Biochemist: The target is a DinB family protein from Flavobacterium: MIHFYAYQIEEIIKETKKSHLININWDYSFKSSADKWSKSEVMGHLIDSAINNLRRFTESQFSEKPYLVTAYNQDELVRVNKYQKKKFEDLLKLWCQLNKQIAFILKDVSEEQLKTKINLYDLSICDLEFLIEDYITHMRHHLKQIFEE

The starting minibinder is: SRYDPDLVARLRAEGVDNLADNWEWLLDKLPHLSPEIAEELLQSQRAVVERKLRALRADPDYDPRSPRYQAIDDAYEAAIRQIELRIADARRRA

Predicted complex (target, then binder):
Amino acid sequence: MIHFYAYQIEEIIKETKKSHLININWDYSFKSSADKWSKSEVMGHLIDSAINNLRRFTESQFSEKPYLVTAYNQDELVRVNKYQKKKFEDLLKLWCQLNKQIAFILKDVSEEQLKTKINLYDLSICDLEFLIEDYITHMRHHLKQIFEE
Amino acid sequence: SRYDPDLVARLRAEGVDNLADNWEWLLDKLPHLSPEIAEELLQSQRAVVERKLRALRADPDYDPRSPRYQAIDDAYEAAIRQIELRIADARRRA
Repeated sequence: MIHFYAYQIEEIIKETKKSHLININWDYSFKSSADKWSKSEVMGHLIDSAINNLRRFTESQFSEKPYLVTAYNQDELVRVNKYQKKKFEDLLKLWCQLNKQIAFILKDVSEEQLKTKINLYDLSICDLEFLIEDYITHMRHHLKQIFEE
Repeated sequence: SRYDPDLVARLRAEGVDNLADNWEWLLDKLPHLSPEIAEELLQSQRAVVERKLRALRADPDYDPRSPRYQAIDDAYEAAIRQIELRIADARRRA
């Protein structure tokens, strides 16, 4: 049973909501320079990560194997989605709902499905379990960037 | 104590950073969990480590005489032992 990853994501959602409430009066739109993302833009990047990985985690279960993963342009997506102009609360709500859905589908992924071969953009091969672990690691990294830096 | 305070460092030294991160996170959560939930999470983490150990040993390049493979294998076995100790502790408190 792969409840471990779903449980981690659900706990991260709870912790993130608490961190926002503790820091409710922060200026999440502050930019220290034009070249650096604001806290809102970092949350937007996490939304883009959730959208792309929800697709990967679901499509890999029924697609031809190895499942091909394509890169996405993170800077352009953050710009075009205009995350800098959105309220942090609205970004947090979207991020929470996307991750609730990811956690929901991960509860039922079997050990056999975790072995699904993934063809990464650089032509290397990994499996679905690595992709799930990498998703969680990336999410934790950026949440620290928002709330601990 | 039977707990290994160096396990995270050993896992990172062997390049198993995701497992080290998972273990570090789990250790932070355990004191705040009921014994029943703690055991469920520990059982799930043991399954993760056991899958990784099986994959390591099934690798065509795996060599049990190589010091590198021995170090990685030993780190996984140590993680399993540490998880099992904590499962036993959770069951006693249940």

Every structure and binding outcome here is computed rather than measured.

The binder's Trp25, in helix 2, lies against the target's Tyr7, Gln8, Glu11 and Arg140. Is predicted binding better with W25R?

Structural biologist: No, far worse, and no reliable pose emerges. Arginine probably cannot replace the broad indole surface.

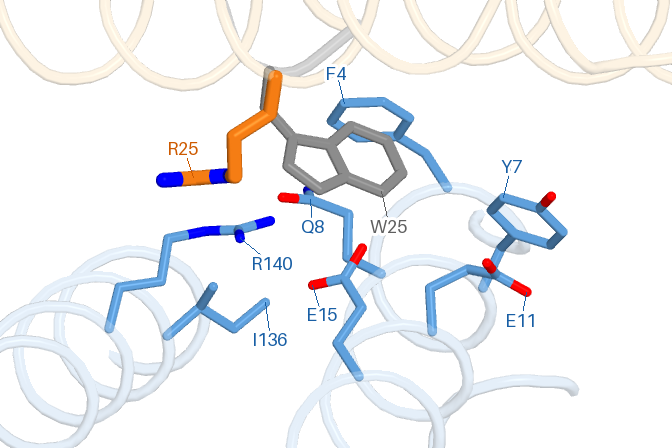
W25R overlaid on the parent's pose, with the old side chain gray, the new one orange, and target residues including Tyr7 and Arg140 blue. Throughout, dashed lines are the polar contacts of just the one model drawn; the text goes by what most predictions agree on, which may be fewer bonds.

Biochemist: The binder's Gln45, in helix 3, touches target Phe4. Is Q45A predicted to bind less or more avidly than the parent sequence?

Structural biologist: More avidly, so the edit is kept. Alanine still touches Phe4, and binder Ser44 gains a hydrogen bond to that residue's backbone. A smaller side chain may let the helix settle closer.

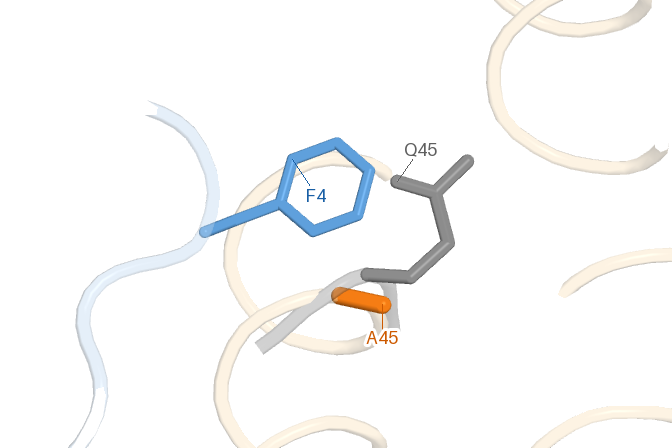
Q45A beside target Phe4.

Biochemist: Binder Lys52, in helix 3, forms a salt bridge with target Glu133. True or false: K52L boosts predicted affinity.

Structural biologist: False; it drops sharply, leaving the pose uncertain. Leucine presumably deprives that carboxylate of a positive partner.

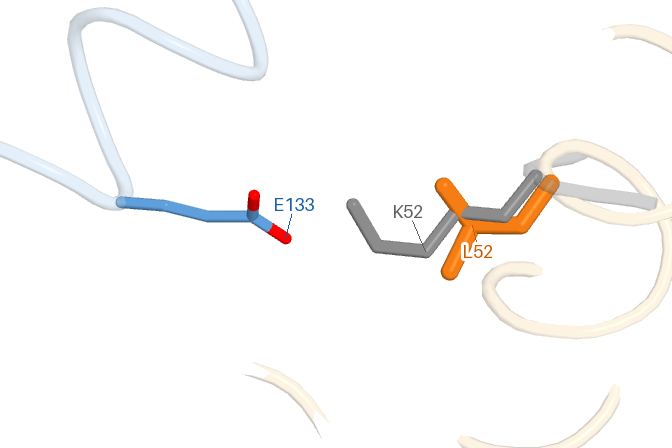
K52L overlaid on the parent's pose, near target Glu133.

Biochemist: Binder Trp25 now touches target Phe4 as well. Is W25Y a predicted help, a hindrance, or neither?

Structural biologist: A severe hindrance, with no dependable pose. Being aromatic seems insufficient without tryptophan's size and shape.

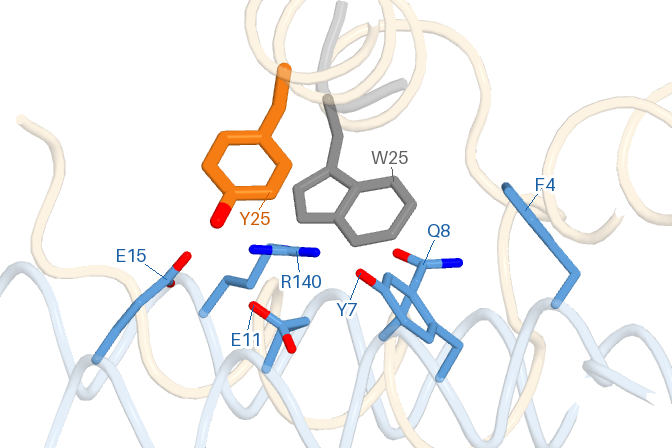
W25Y overlaid on the parent's pose, near target Tyr7, Gln8, Glu11 and Arg140.

Biochemist: Binder Asn22, in helix 2, rests on target Phe4. Does N22Q improve modelled binding?

Structural biologist: Yes, and it joins Q45A in the parent sequence. Glutamine keeps that contact and hydrogen-bonds to target Gln8 and Glu133, probably because its amide reaches farther.

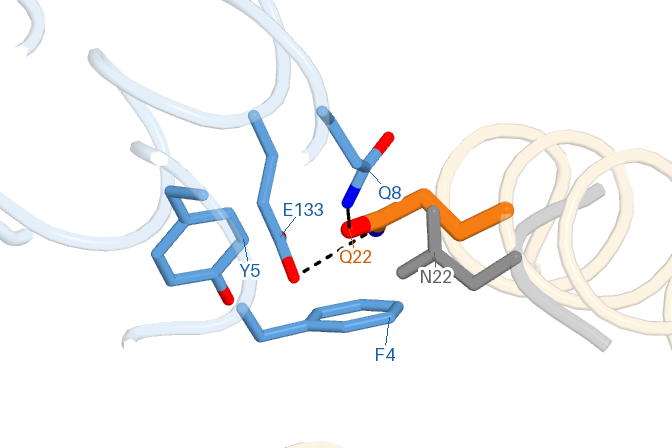
N22Q with target Phe4, Gln8 and Glu133.

Biochemist: Leu33, in a binder loop, grazes target Tyr7. Is the L33A design expected to bind better?

Structural biologist: No, worse. Alanine makes no lasting contact, binder Gln22 loses its bond to target Glu133, and binder Leu41 leaves target Phe4. The leucine may help position the neighboring helices.

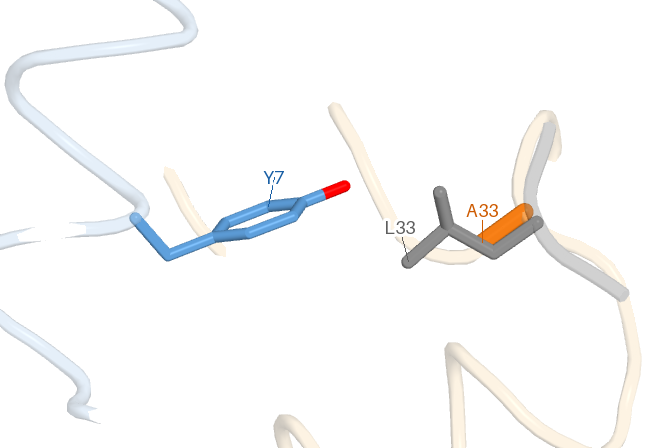
L33A near target Tyr7.

Biochemist: Binder Ile37, in helix 3, only brushes target Ile2 and Tyr7. Is I37Y predicted to bind less or more avidly?

Structural biologist: Much less avidly. The new ring meets Tyr7, but binder Leu41 loses target Ile2, suggesting that the extra bulk disturbs nearby packing.

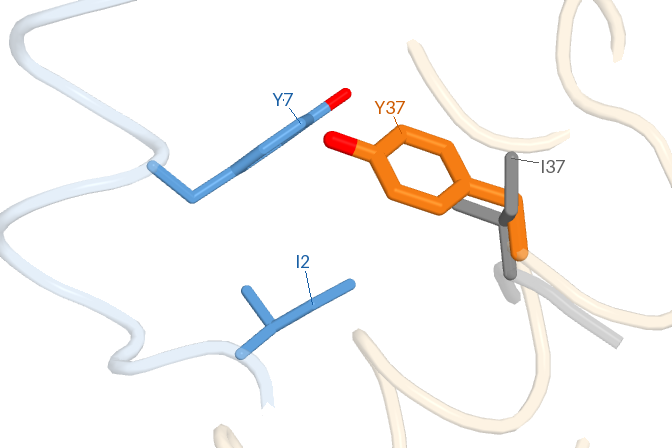
I37Y with target Ile2 and Tyr7.

Biochemist: Binder Gln22 touches target Phe4 and bonds to Gln8 and Glu133. True or false: Q22L raises computed affinity.

Structural biologist: False; it goes down. Leucine retains the Phe4 contact but cannot form either hydrogen bond, so the polar tip appears to matter.

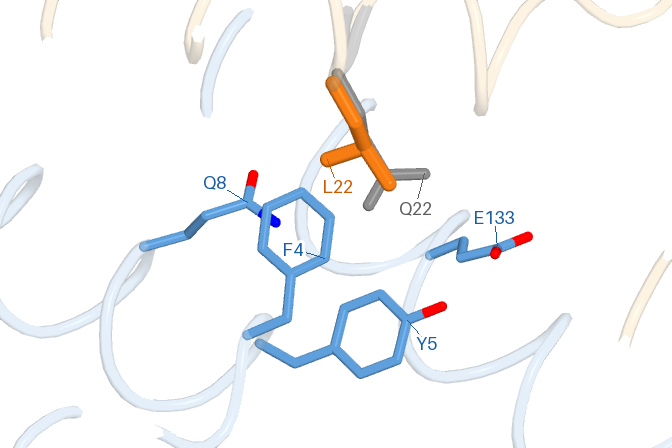
Q22L with target Phe4, Gln8 and Glu133.

Biochemist: Binder Arg54, in helix 3, pairs with target Glu111. What is the predicted verdict on R54A: help or hindrance?

Structural biologist: Neither, really, so arginine stays. The salt bridge disappears, perhaps at little cost because binder Arg51 also pairs with Glu111.

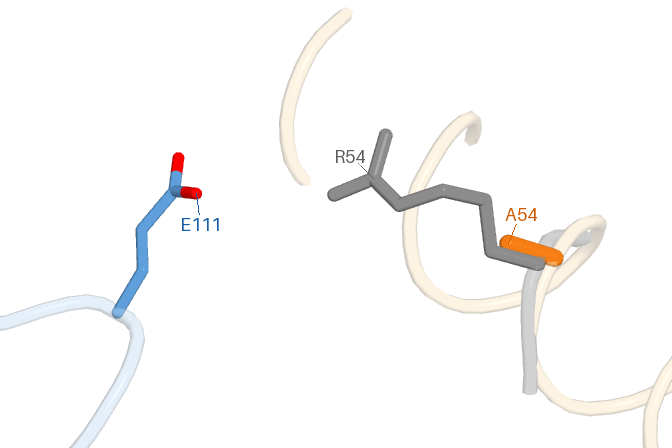
R54A near target Glu111.

Biochemist: Binder Glu40, in helix 3, sits against target Ile2. Does E40F improve on the parent sequence?

Structural biologist: No, predicted binding declines steeply. Phenylalanine touches target His3 instead, and binder Leu41 loses target Ile2. The ring may disrupt the fit around the target's N-terminus.

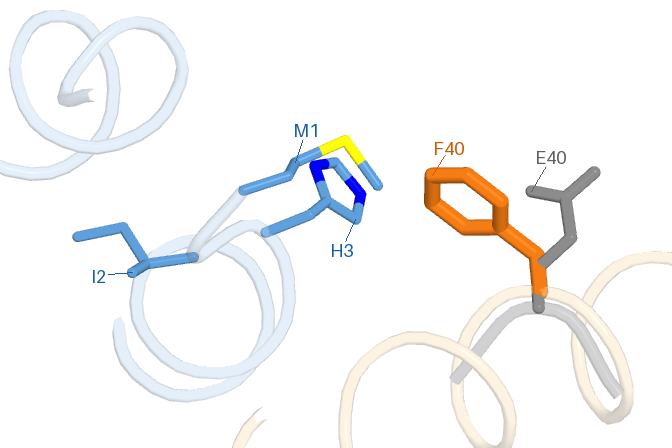
E40F with target Met1, Ile2 and His3.

Biochemist: Binder Trp25 still covers target Tyr7, Gln8, Glu11 and Arg140. With Q45A and N22Q present, does W25R give better predicted binding?

Structural biologist: No, far worse again. Arginine forms a salt bridge with target Glu15, while binder Lys29 loses its own. Most of the indole's packing vanishes, and the new charge lies close to target Arg140, which probably repels it.

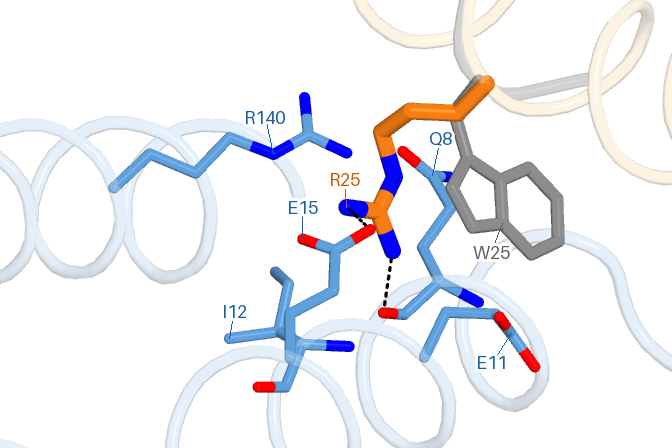
W25R with the old binder overlaid on the new pose, near target Glu11, Glu15 and Arg140.

Biochemist: Binder Lys29, in helix 2, makes salt bridges with target Glu11 and Glu15. Is K29Y expected to bind less or more avidly?

Structural biologist: Far less avidly. Tyrosine touches target Tyr7 and hydrogen-bonds to Glu11, but that apparently cannot replace a positive charge between two carboxylates.

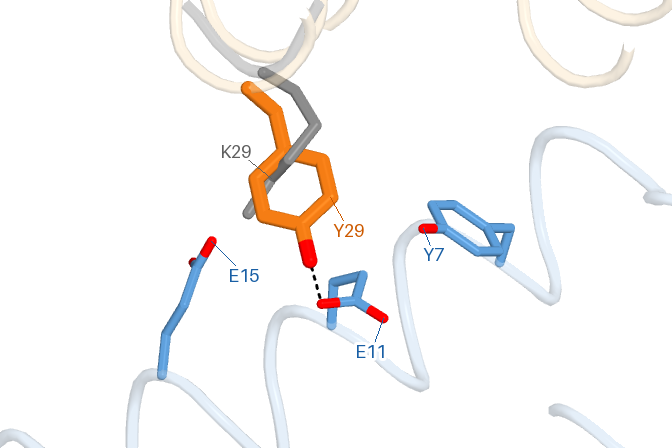
K29Y with target Tyr7, Glu11 and Glu15.

Biochemist: Back to binder Ile37, at the fringe of target Ile2 and Tyr7. True or false: I37L boosts predicted affinity.

Structural biologist: False; it stays about level, and isoleucine remains. Leucine and binder Ser44 both settle against target Ile2, but the serine loses hydrogen bonds to the target backbone at Ile2 and Phe4. Gains and losses may cancel.

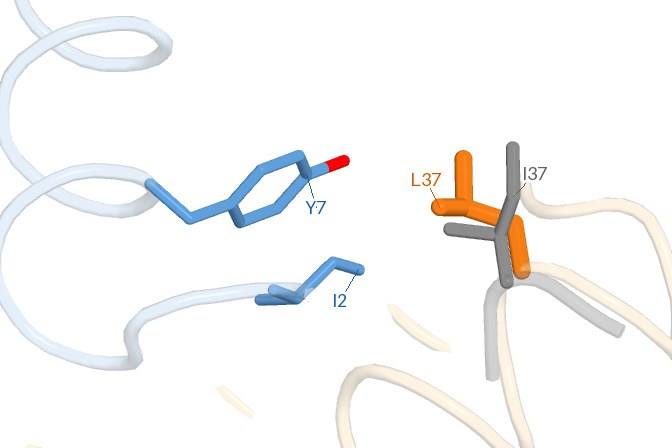
I37L with target Ile2 and Tyr7.

Biochemist: K29N replaces the binder lysine that pairs with target Glu11 and Glu15. A help, a hindrance, or neither?

Structural biologist: A predicted hindrance. Asparagine scarcely reaches Glu15, and binder Gln22 loses its bonds to target Gln8 and Glu133. This again suggests a need for length and positive charge.

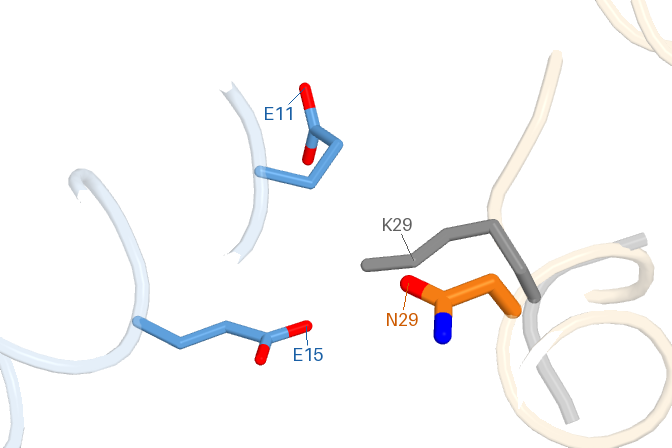
K29N with target Glu11 and Glu15.

Biochemist: R54Y replaces the binder arginine paired with target Glu111. Does modelled binding improve?

Structural biologist: No, it is on a par, and the parent sequence stands. Tyrosine finds no stable contact, so this salt bridge again looks dispensable.

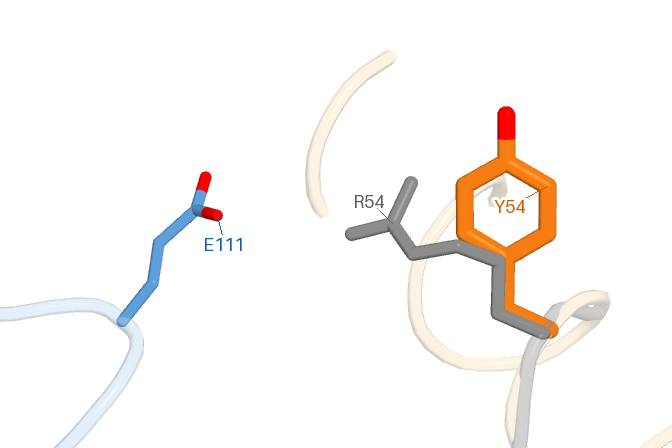
R54Y near target Glu111.

Biochemist: Val16, in a binder loop, has no persistent contact with the target. Is predicted binding better with V16L?

Structural biologist: Yes, better, and the edit is kept. Leucine has no persistent contact either, and binder Gln22 loses its bond to target Glu133, so the contacts do not explain the gain.

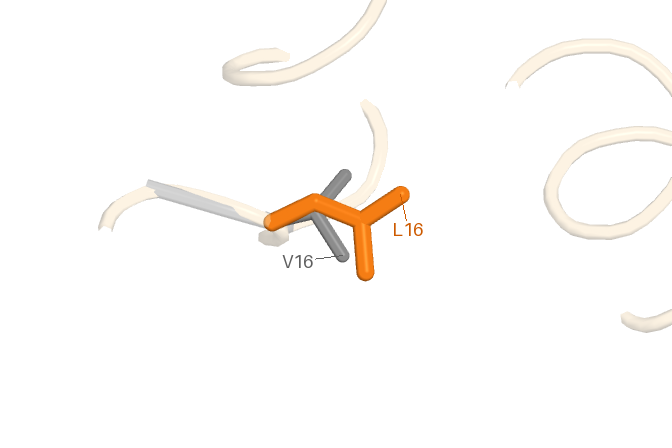
V16L, with no target residue close enough to draw.

Biochemist: Which design is best overall?

Structural biologist: The one carrying V16L, N22Q and Q45A. It has a confidently modelled interface and is predicted to bind far better than the start: SRYDPDLVARLRAEGLDNLADQWEWLLDKLPHLSPEIAEELLQSARAVVERKLRALRADPDYDPRSPRYQAIDDAYEAAIRQIELRIADARRRA

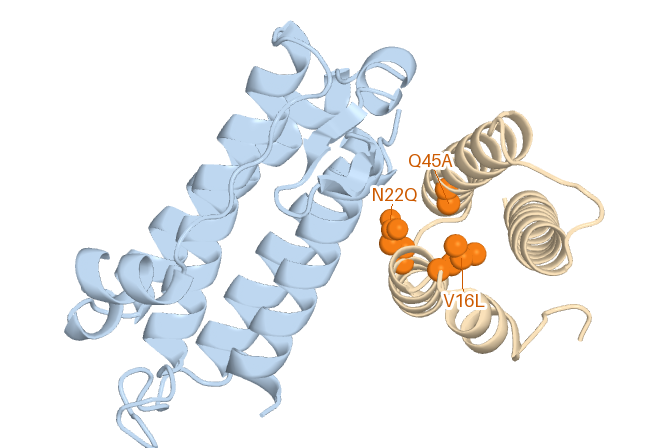
The final complex, with the target pale blue, the binder pale orange, and the V16L, N22Q and Q45A side chains as orange spheres.

Biochemist: What does this target want from a binder?

Structural biologist: On binder helix 2, the predictions favor tryptophan at 25, spread over target Tyr7, Gln8, Glu11 and Arg140, and glutamine at 22, reaching target Gln8. Binder Asn18 hydrogen-bonds to target Thr137, though no edit tests it.

On helix 3, binder Glu40, Leu41, Ser44, Ala45 and Val48 fit the target's patch of Ile2, Phe4, Tyr5 and Tyr7, with small alanine preferred to glutamine at 45.

Long positive side chains are favored opposite the acids: binder Lys29 for target Glu11 and Glu15, and binder Lys52 for target Glu133. Binder Arg51, also untested, pairs with target Glu111 and Glu129, while binder position 54 is tolerant. Leucines are preferred at binder loop positions 16 and 33, despite little or no direct contact.

The predictions disfavor replacing the binder's Trp25, removing the charge at 29 or 52, or adding aromatic bulk at 37 or 40.